# Editing an antibody against an ArsC family reductase

A threonine in one of the target's helices meets both antibody chains at once, taking hydrogen bonds from the heavy-chain backbone while a light-chain aspartate rests against it. The target is an ArsC family reductase from Gammaproteobacteria, and the binder is an antibody Fv.

Target: MILYGIKNCDTVKKARKWLEQNEHAFEFHDFRQDGLTEQQVENWAKLIGWETLFNKRSTSYRALADDVKASLNEASAIKLMTEQPTLIKRPVLERDNQIINGFKADSYQAWLNQ

Starting design: VH: QVQLVQSGAEVKKPGSSVKVSCKASGGRSKLILASWVRQAPGQGLEWMGWIFSIVGVANYAQKFQGRVIITADESSNTAYMELNSLKSEDTAVYYCAKQSLLFDPDNEDSGVLALDIWGQGTMVTVSS VL: DIVLTQTPLSLPVSLGDQASISCRSSQSLVDSDGDTPFHWYLQKPGQSPKLLIYKVSKRFSGVPDRFSGSGSGTDFTLKISRVEAEDLGVYFCSQLFPDEPTTFGAGTKLELK

In silico complex, binder last:
Amino acid sequence: MILYGIKNCDTVKKARKWLEQNEHAFEFHDFRQDGLTEQQVENWAKLIGWETLFNKRSTSYRALADDVKASLNEASAIKLMTEQPTLIKRPVLERDNQIINGFKADSYQAWLNQ
Amino acid sequence: QVQLVQSGAEVKKPGSSVKVSCKASGGRSKLILASWVRQAPGQGLEWMGWIFSIVGVANYAQKFQGRVIITADESSNTAYMELNSLKSEDTAVYYCAKQSLLFDPDNEDSGVLALDIWGQGTMVTVSS
Amino acid sequence: DIVLTQTPLSLPVSLGDQASISCRSSQSLVDSDGDTPFHWYLQKPGQSPKLLIYKVSKRFSGVPDRFSGSGSGTDFTLKISRVEAEDLGVYFCSQLFPDEPTTFGAGTKLELK
Repeated sequence: MILYGIKNCDTVKKARKWLEQNEHAFEFHDFRQDGLTEQQVENWAKLIGWETLFNKRSTSYRALADDVKASLNEASAIKLMTEQPTLIKRPVLERDNQIINGFKADSYQAWLNQ
Repeated sequence: QVQLVQSGAEVKKPGSSVKVSCKASGGRSKLILASWVRQAPGQGLEWMGWIFSIVGVANYAQKFQGRVIITADESSNTAYMELNSLKSEDTAVYYCAKQSLLFDPDNEDSGVLALDIWGQGTMVTVSS
Repeated sequence: DIVLTQTPLSLPVSLGDQASISCRSSQSLVDSDGDTPFHWYLQKPGQSPKLLIYKVSKRFSGVPDRFSGSGSGTDFTLKISRVEAEDLGVYFCSQLFPDEPTTFGAGTKLELK
């Protein structure tokens, strides 16, 4: 499994701690240190939909001008998330070419027991 | 390590137009949001507008509305500023600047926009 | 537009002095999330502006800790604890408040006596 995010993000820290405490093996991928490609974001958007991937509740989103927000669609959102990964609803947990994003303990437990 | 490299200095006559380019290079980052700012000799900084390059949405300062056109070519990672109907008071250094979200390292939820990386500037001289 | 008023416009110093530059906004720069998109730039002679302090008090990458920013709402201050020769130039305050035109202060020239 690979856990993607930004090291100092609270939800990412919670997810790492939960995975370690429940003895799940994973590799951590930091968007800033290890990189992020447009193709990877596109693949995630195809799996769960760009609106599920995109964090419209973040202060990063609210800081954008209204004209930028109004211009968003799948293509523009994928490019914007690639350049500004703080707009991705983090963390992204990937296993066997499937993903879940955001962290809730119950959701992780259910998804990992599949 | 992103750098913004602008086109060279230009000398123009009143009533003509100028188009300045700004290319981002030296990194993996694309120039998604960019602003143009000018500085007349001995004067302060004056914001002209920004562009969201992915879809070509631009916003202009009211002073320049109708005279300035800001565009981008996403494939070349280049933004452009065209200023029409030049006057002597348009003599200035024209800067492009990358508009980025910046965060408190300890609070990744607290982001603000800033102009964090600037081009070297392009001197435009308008004289009769 | 949001007006930023810098004082002083010229600040003569000796090397090793403490320097203080003020910027006042015509309206509060606290946004609906409690963030303050207020920044300081340094422009050295013959160079483009460089980001120095962002979000009132946060030092940009590579900025020495002798630079500090403070303030809230409408009143902001940049301090240099011990002026060095490389600190000489023009300091600008700036705001990028959402959906407002970007504006700058008129600048403060930090120069040797």

All structures and outcomes here are computed, and none has been confirmed by experiment. HC and LC mark the binder's heavy and light chains, each numbered sequentially, and residues without either label belong to the target. Each candidate is built from and compared with the incumbent, the best design so far.

## HC S100M and L101S

What happens when neighbouring CDR-H3 positions change size in opposite directions? The candidate ranks far worse.

HC Ser100 only grazes Gln84, while HC Leu101 lies against Ser60 and Gln84. The candidate has no reliable pose, so crowding by methionine and loss of leucine's nonpolar surface both remain possible causes.

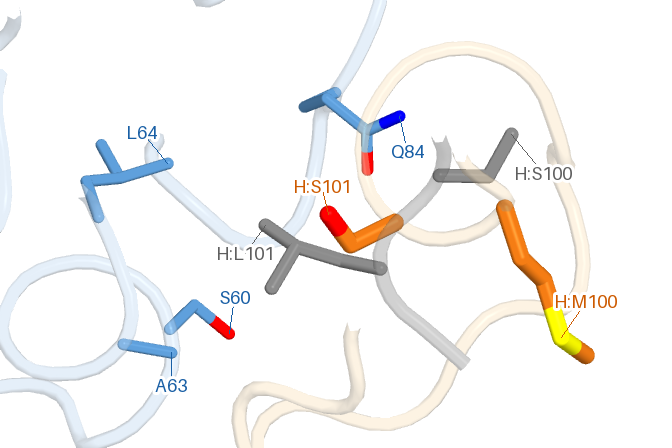
HC S100M and L101S, laid onto the incumbent's pose near Ser60, Ala63, Leu64 and Gln84, with old side chains gray, new ones orange and target residues blue. The close-ups each come from a single predicted structure, whose polar contacts are dashed; a bond that most other predictions lack is treated as absent in the text.

## HC V55F and F103Q

How does adding a ring to CDR-H2 while removing one from CDR-H3 fare? It is predicted to be strongly deleterious.

HC Val55 sits against Ser71, and HC Phe103 covers Ser60 and Thr86. No dependable binding mode emerges after the edits. Phenylalanine may be too large beside Ser71, but the polar glutamine could also contribute.

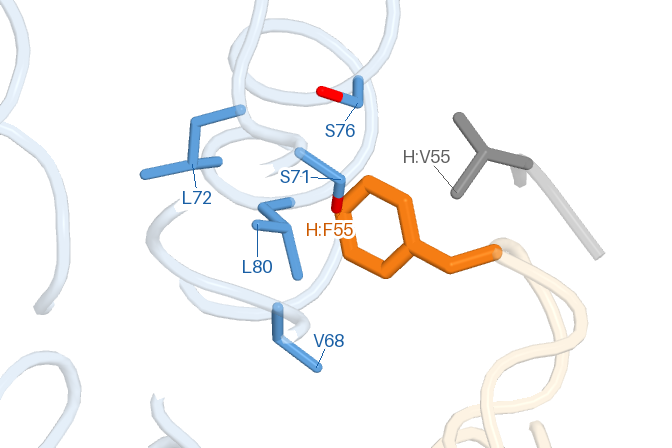
HC V55F near Val68, Ser71, Leu72 and Leu80.

## HC F103V

What does valine do in place of this ring? Predicted affinity is about the same, and the incumbent stays.

Valine gives up the packing on Ser60 and only brushes Arg32 and Thr86. Other contacts loosen at Glu83 and Leu80, but HC Ser29 gains a hydrogen bond to Glu83 and HC Asp109 reaches Cys9 and the Asp10 backbone. These shifts may cancel, and the ring appears dispensable.

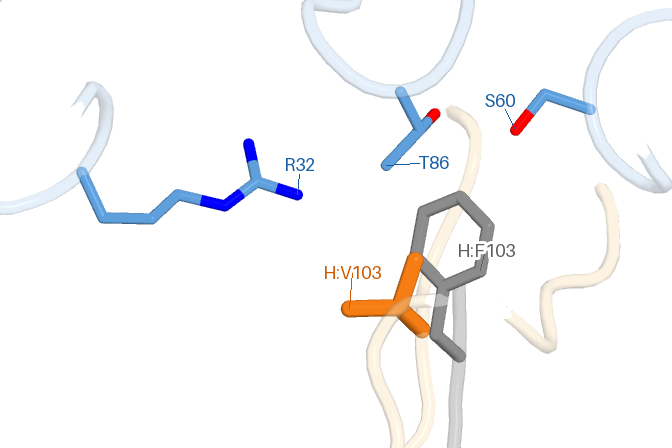
HC F103V with Arg32, Ser60 and Thr86.

## HC I32V and LC D99F

What follows from trimming an isoleucine and making an aspartate aromatic? The pair is expected to hurt badly.

HC Ile32 leans on Glu83. LC Asp99, in CDR-L3, hydrogen-bonds to the backbone of Asp66, although their negative charges lie close together. A phenylalanine side chain cannot make that bond, but with no trustworthy pose, the blame cannot be divided.

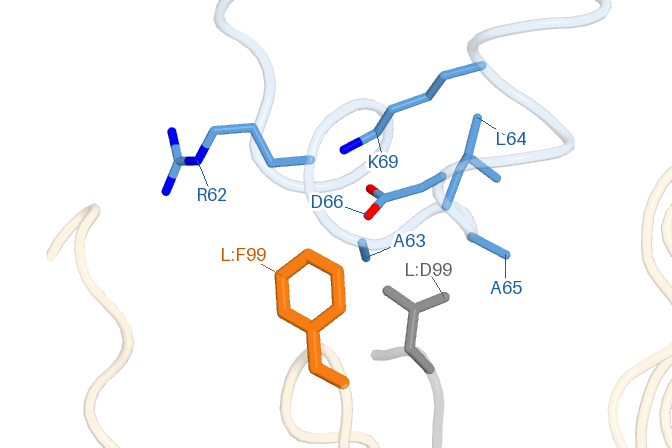
LC D99F near Arg62, Ala65, Asp66 and Lys69.

## HC I54V and LC D33G

What is the effect of shortening a side chain on each chain? The combination is predicted to be neutral and is not kept.

HC Val54 retains Ser76 and Lys79 but falls short of Leu80. Glycine removes the salt bridge from LC Asp33 to Arg62, while HC Asp109 loses a backbone hydrogen bond to Thr59 and gains contact with Cys9. The contacts do not explain why these losses cost so little.

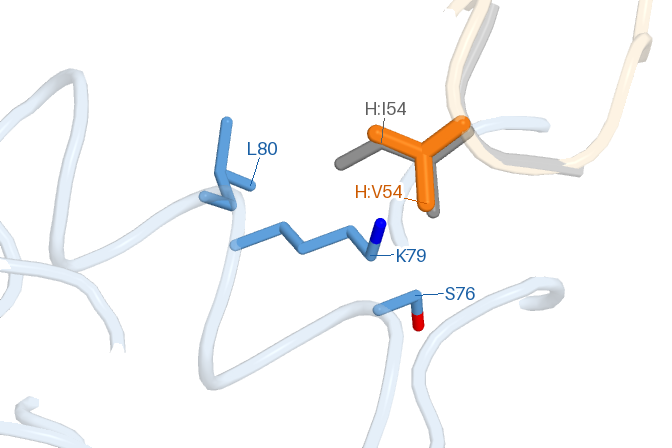
HC I54V with Ser76, Lys79 and Leu80.

## HC I54Y

How does tyrosine fare at the same CDR-H2 position? Predicted affinity is much lower.

Isoleucine nestles against Ser76, Lys79 and Leu80, whereas the tyrosine candidate cannot be placed reliably. Since valine is tolerated, this helical surface probably accepts a compact aliphatic group but lacks room for a long, rigid ring.

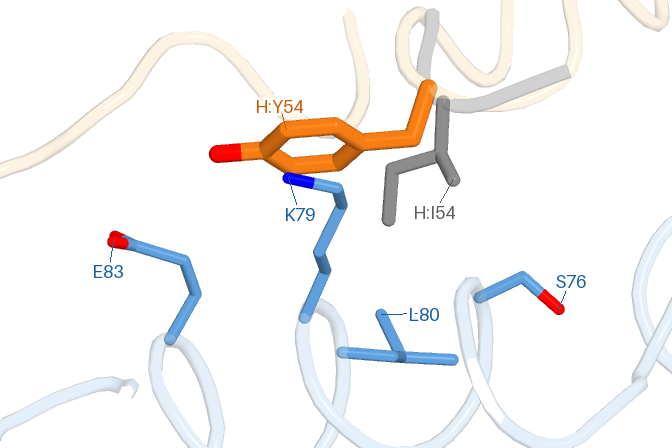
HC I54Y near Ser76, Lys79, Leu80 and Glu83.

## HC V57Q and E108T

What comes of a longer, polar residue in CDR-H2 and a shorter, uncharged one in CDR-H3? This candidate ranks far below the incumbent.

HC Val57 ordinarily rests on Asp67, and HC Glu108 on Ile6. The edited pose is too uncertain to read. Threonine may lack the necessary reach, or glutamine may fit poorly.

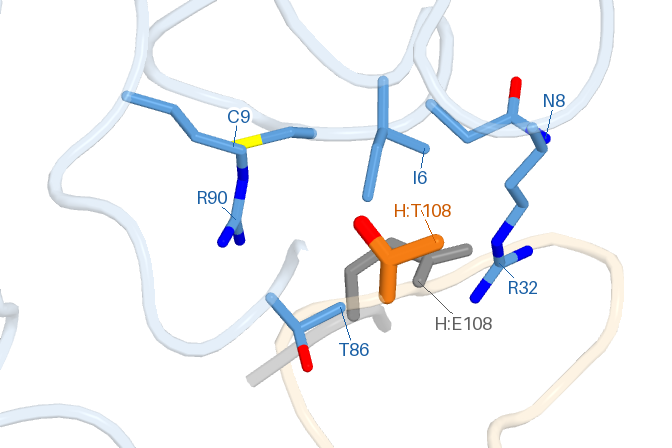
HC E108T near Ile6, Arg32, Thr86 and Arg90.

## HC F52L and S100Y

How does the design respond to leucine at HC 52 and tyrosine at HC 100? The effect is predicted to be severely deleterious.

HC Phe52 spans the hydrophobic Val68 and Leu80, and leucine would offer them less surface. No credible pose is found. Both candidates that enlarge HC Ser100 fare badly, which suggests limited room, though each carries a second edit.

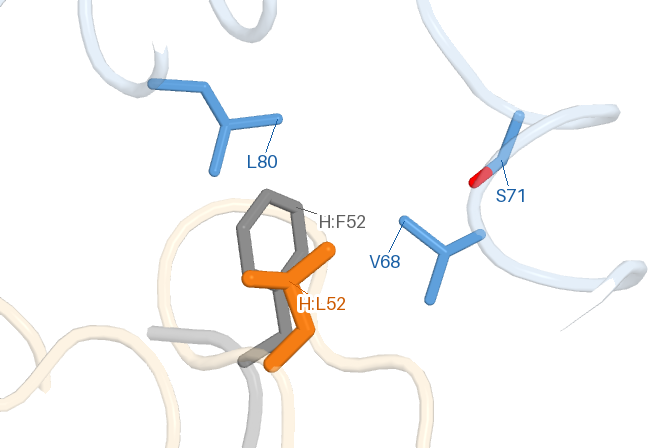
HC F52L near Val68, Ser71 and Leu80.

## HC R28N

What does removing this CDR-H1 charge do? The ranking hardly moves, so arginine stays.

HC Arg28 merely skims Gly35, Leu36 and Glu83, and asparagine skims only Glu83. Such a peripheral position probably contributes little either way.

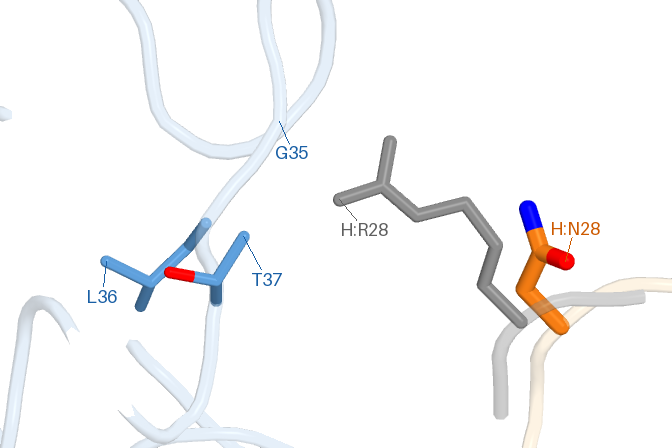
HC R28N near Gly35, Leu36 and Thr37.

## HC L101N and D109F

What if CDR-H3 gains an amide and a ring? The edits are expected to hurt greatly.

The incumbent's HC Asp109 hydrogen-bonds to Thr59 through its backbone, and a bulky ring might distort that stretch of loop. Asparagine, like serine earlier, also puts a polar group where HC Leu101 meets Ser60 and Gln84. With the pose unresolved, neither explanation is established.

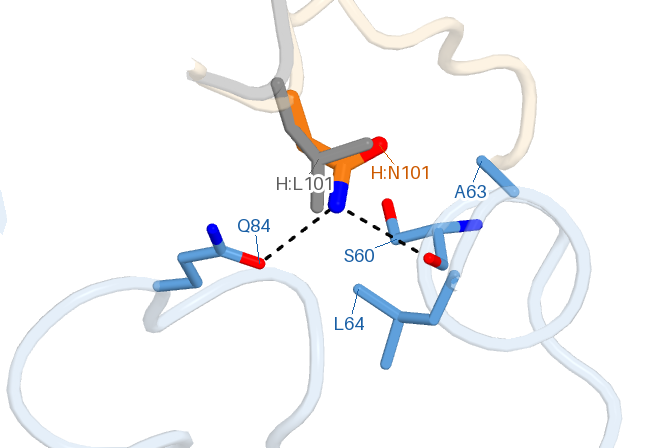
HC L101N near Ser60, Ala63, Leu64 and Gln84.

## LC D99N

What does exchanging this acid for its amide do? It is predicted to be beneficial, and the candidate becomes the incumbent.

Asparagine keeps the packing against Asp66 and the hydrogen bond to its backbone. It also removes the like-charge pairing and adds a hydrogen bond to the Asp66 side chain. The gain probably comes from preserving shape while replacing repulsion with a donor, which phenylalanine cannot supply.

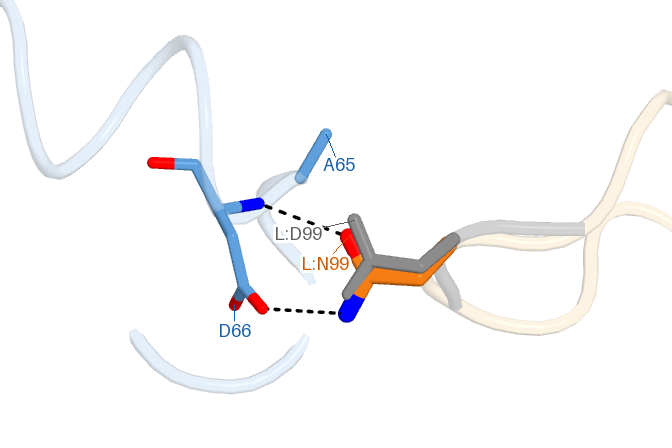
LC D99N with Ala65 and Asp66.

## HC R28K and LC D33N

How does another acid-to-amide edit fare, alongside a swap of basic residues? Predicted affinity is essentially unchanged, and neither edit is kept.

HC Lys28 remains peripheral. LC Asn33 trades the Arg62 salt bridge for a hydrogen bond to the Thr59 backbone. HC Phe52 gains Leu72, but HC Gly111 loses its bond to Thr59 and HC Leu113 leaves Ala63. Unlike LC Asp99, this acid faces an opposite charge, so there is probably no repulsion to relieve.

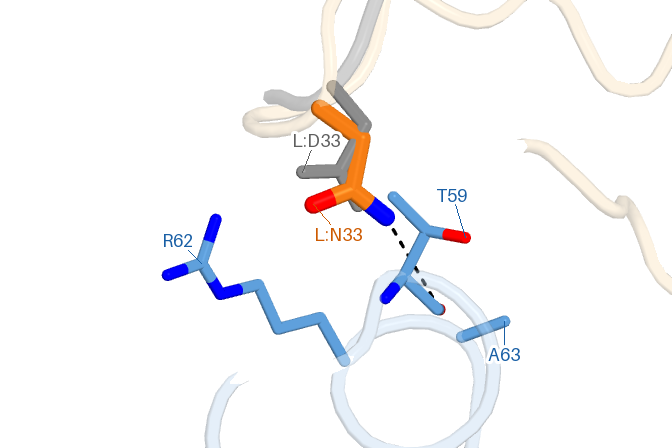
LC D33N with Thr59, Arg62 and Ala63.

## HC P105E and LC D35Y

What results from replacing a CDR-H3 proline and putting tyrosine in CDR-L1? The candidate ranks better and takes over as incumbent.

LC Tyr35 settles against Thr59, which the aspartate scarcely reaches. HC Glu105 makes no lasting target contact and loses proline's backbone hydrogen bond to Asn8, but HC Asp106 now bonds to Asn8 instead. HC Asp109 adds a bond to the Thr59 backbone, and HC Phe52 touches Leu72. Fuller coverage of Thr59, a relaxed loop, or both could account for the gain.

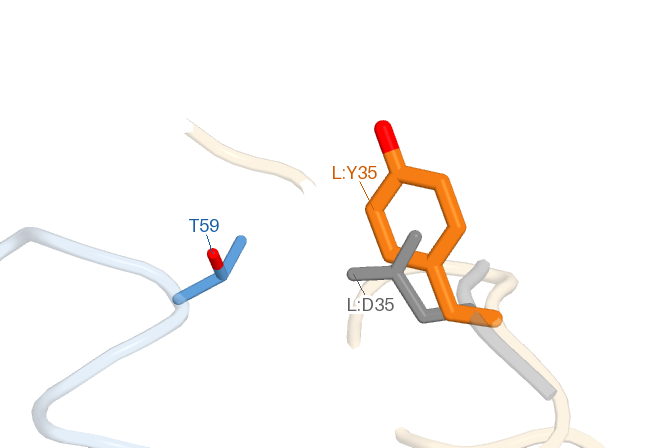
LC D35Y with Thr59.

## HC I32L and L33Q

What do these adjacent CDR-H1 edits do together? They are expected to help, and both are carried forward.

HC Leu32 gives up the contact with Glu83 and just grazes Leu80. HC Gln33 loses leucine's faint contacts with Leu64 and Val68. The benefit is therefore probably indirect: in CDR-H2, HC Phe52 shifts from Leu72 to Leu64, while HC Val55 and HC Val57 close onto Val68. That may outweigh lost packing at Lys79 and Thr59.

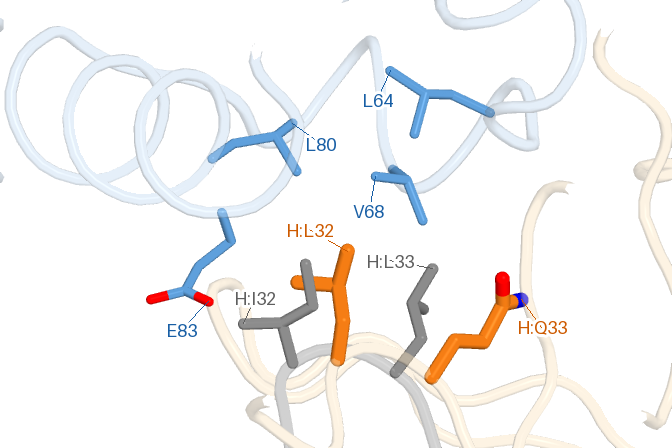
HC I32L and L33Q with Leu64, Val68, Leu80 and Glu83.

## HC F52Y and L113F

What happens when two hydrophobic contact residues grow? Predicted affinity is lower, so the incumbent stands.

HC Tyr52 keeps Leu64, Val68 and Leu80, and HC Phe113 reaches Leu64 as well as Ala63. Despite added contacts at Thr59, HC Leu101 and LC Pro98 lose Ala63, and HC Val55 loses Ser71. The larger ring may displace its neighbours, or tyrosine's hydroxyl may suit the nonpolar patch poorly.

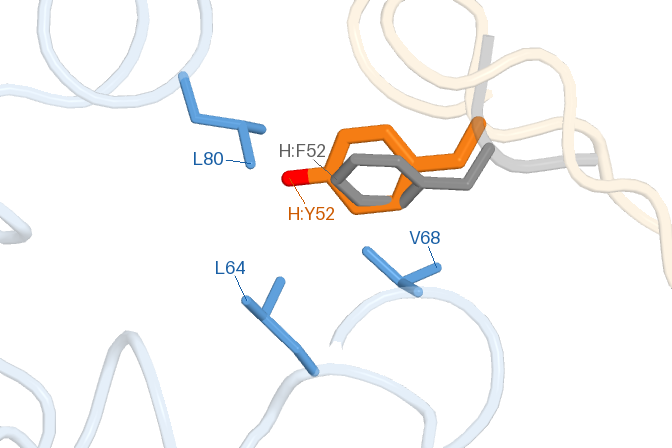
HC F52Y with Leu64, Val68 and Leu80.

## HC L113M

How does methionine alone fare at this CDR-H3 position? It is predicted to be neutral, and leucine is retained.

Methionine still covers Ala63, and HC Ser110 gains a backbone hydrogen bond to Thr59. HC Val55 loses Val68, while HC Leu101 and LC Pro98 again leave Ala63. Because that departure also occurs here, it probably does not by itself explain the previous candidate's decline.

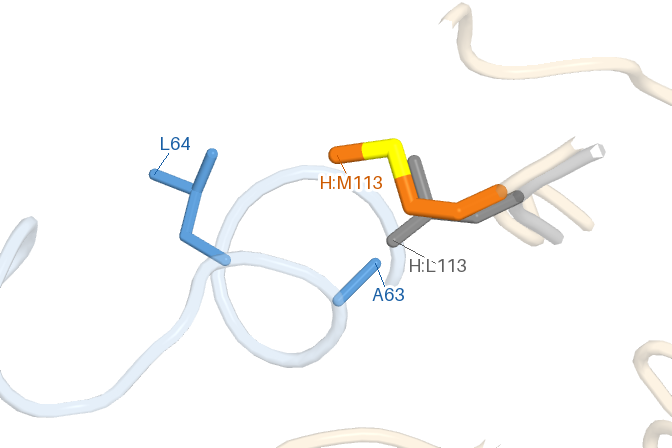
HC L113M with Ala63 and Leu64.

## The final design

The overall best carries HC I32L, L33Q and P105E with LC D35Y and D99N. It ranks far better than the start, and its interface is predicted with confidence.

Final design: VH: QVQLVQSGAEVKKPGSSVKVSCKASGGRSKLLQASWVRQAPGQGLEWMGWIFSIVGVANYAQKFQGRVIITADESSNTAYMELNSLKSEDTAVYYCAKQSLLFDEDNEDSGVLALDIWGQGTMVTVSS VL: DIVLTQTPLSLPVSLGDQASISCRSSQSLVDSDGYTPFHWYLQKPGQSPKLLIYKVSKRFSGVPDRFSGSGSGTDFTLKISRVEAEDLGVYFCSQLFPNEPTTFGAGTKLELK

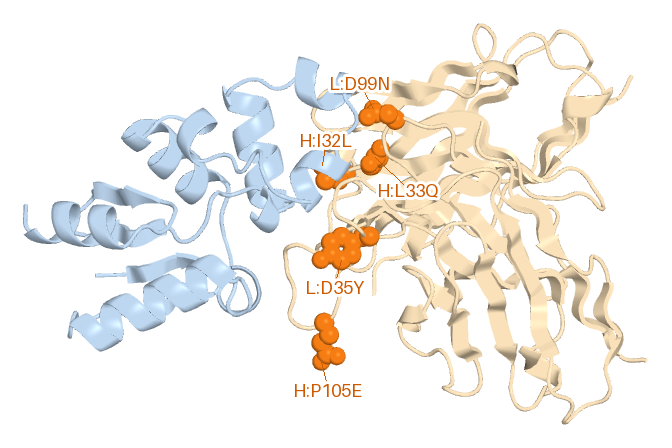
The whole final complex, with the target pale blue, the binder pale orange and side chains that differ from the start as orange spheres.

## What this target wants from a binder

The predictions favor nonpolar CDR-H2 side chains over Leu64, Val68 and Leu80: aromatics at HC Trp50 and HC Phe52, with compact aliphatics at HC 54, 55 and 57. Leucines at HC 101 and 113 cover Ala63, and methionine also serves at the latter.

Thr59 anchors the polar contacts, taking hydrogen bonds from HC Asp109 and HC Gly111 and packing from LC Tyr35. Opposite Asp66, the predictions favor a neutral hydrogen-bond donor, as at LC Asn99. Acids at HC 74, HC 108 and LC 33 pair with Lys79, Arg32 and Arg62 respectively, though the last salt bridge appears replaceable, as do the side chains at HC 28 and 103.

The clearest things to avoid are a negative charge beside Asp66 and tyrosine at HC 54. On weaker evidence from paired edits, the predictions also disfavor bulk at HC 100, polar residues at HC 101 and replacing HC Phe52.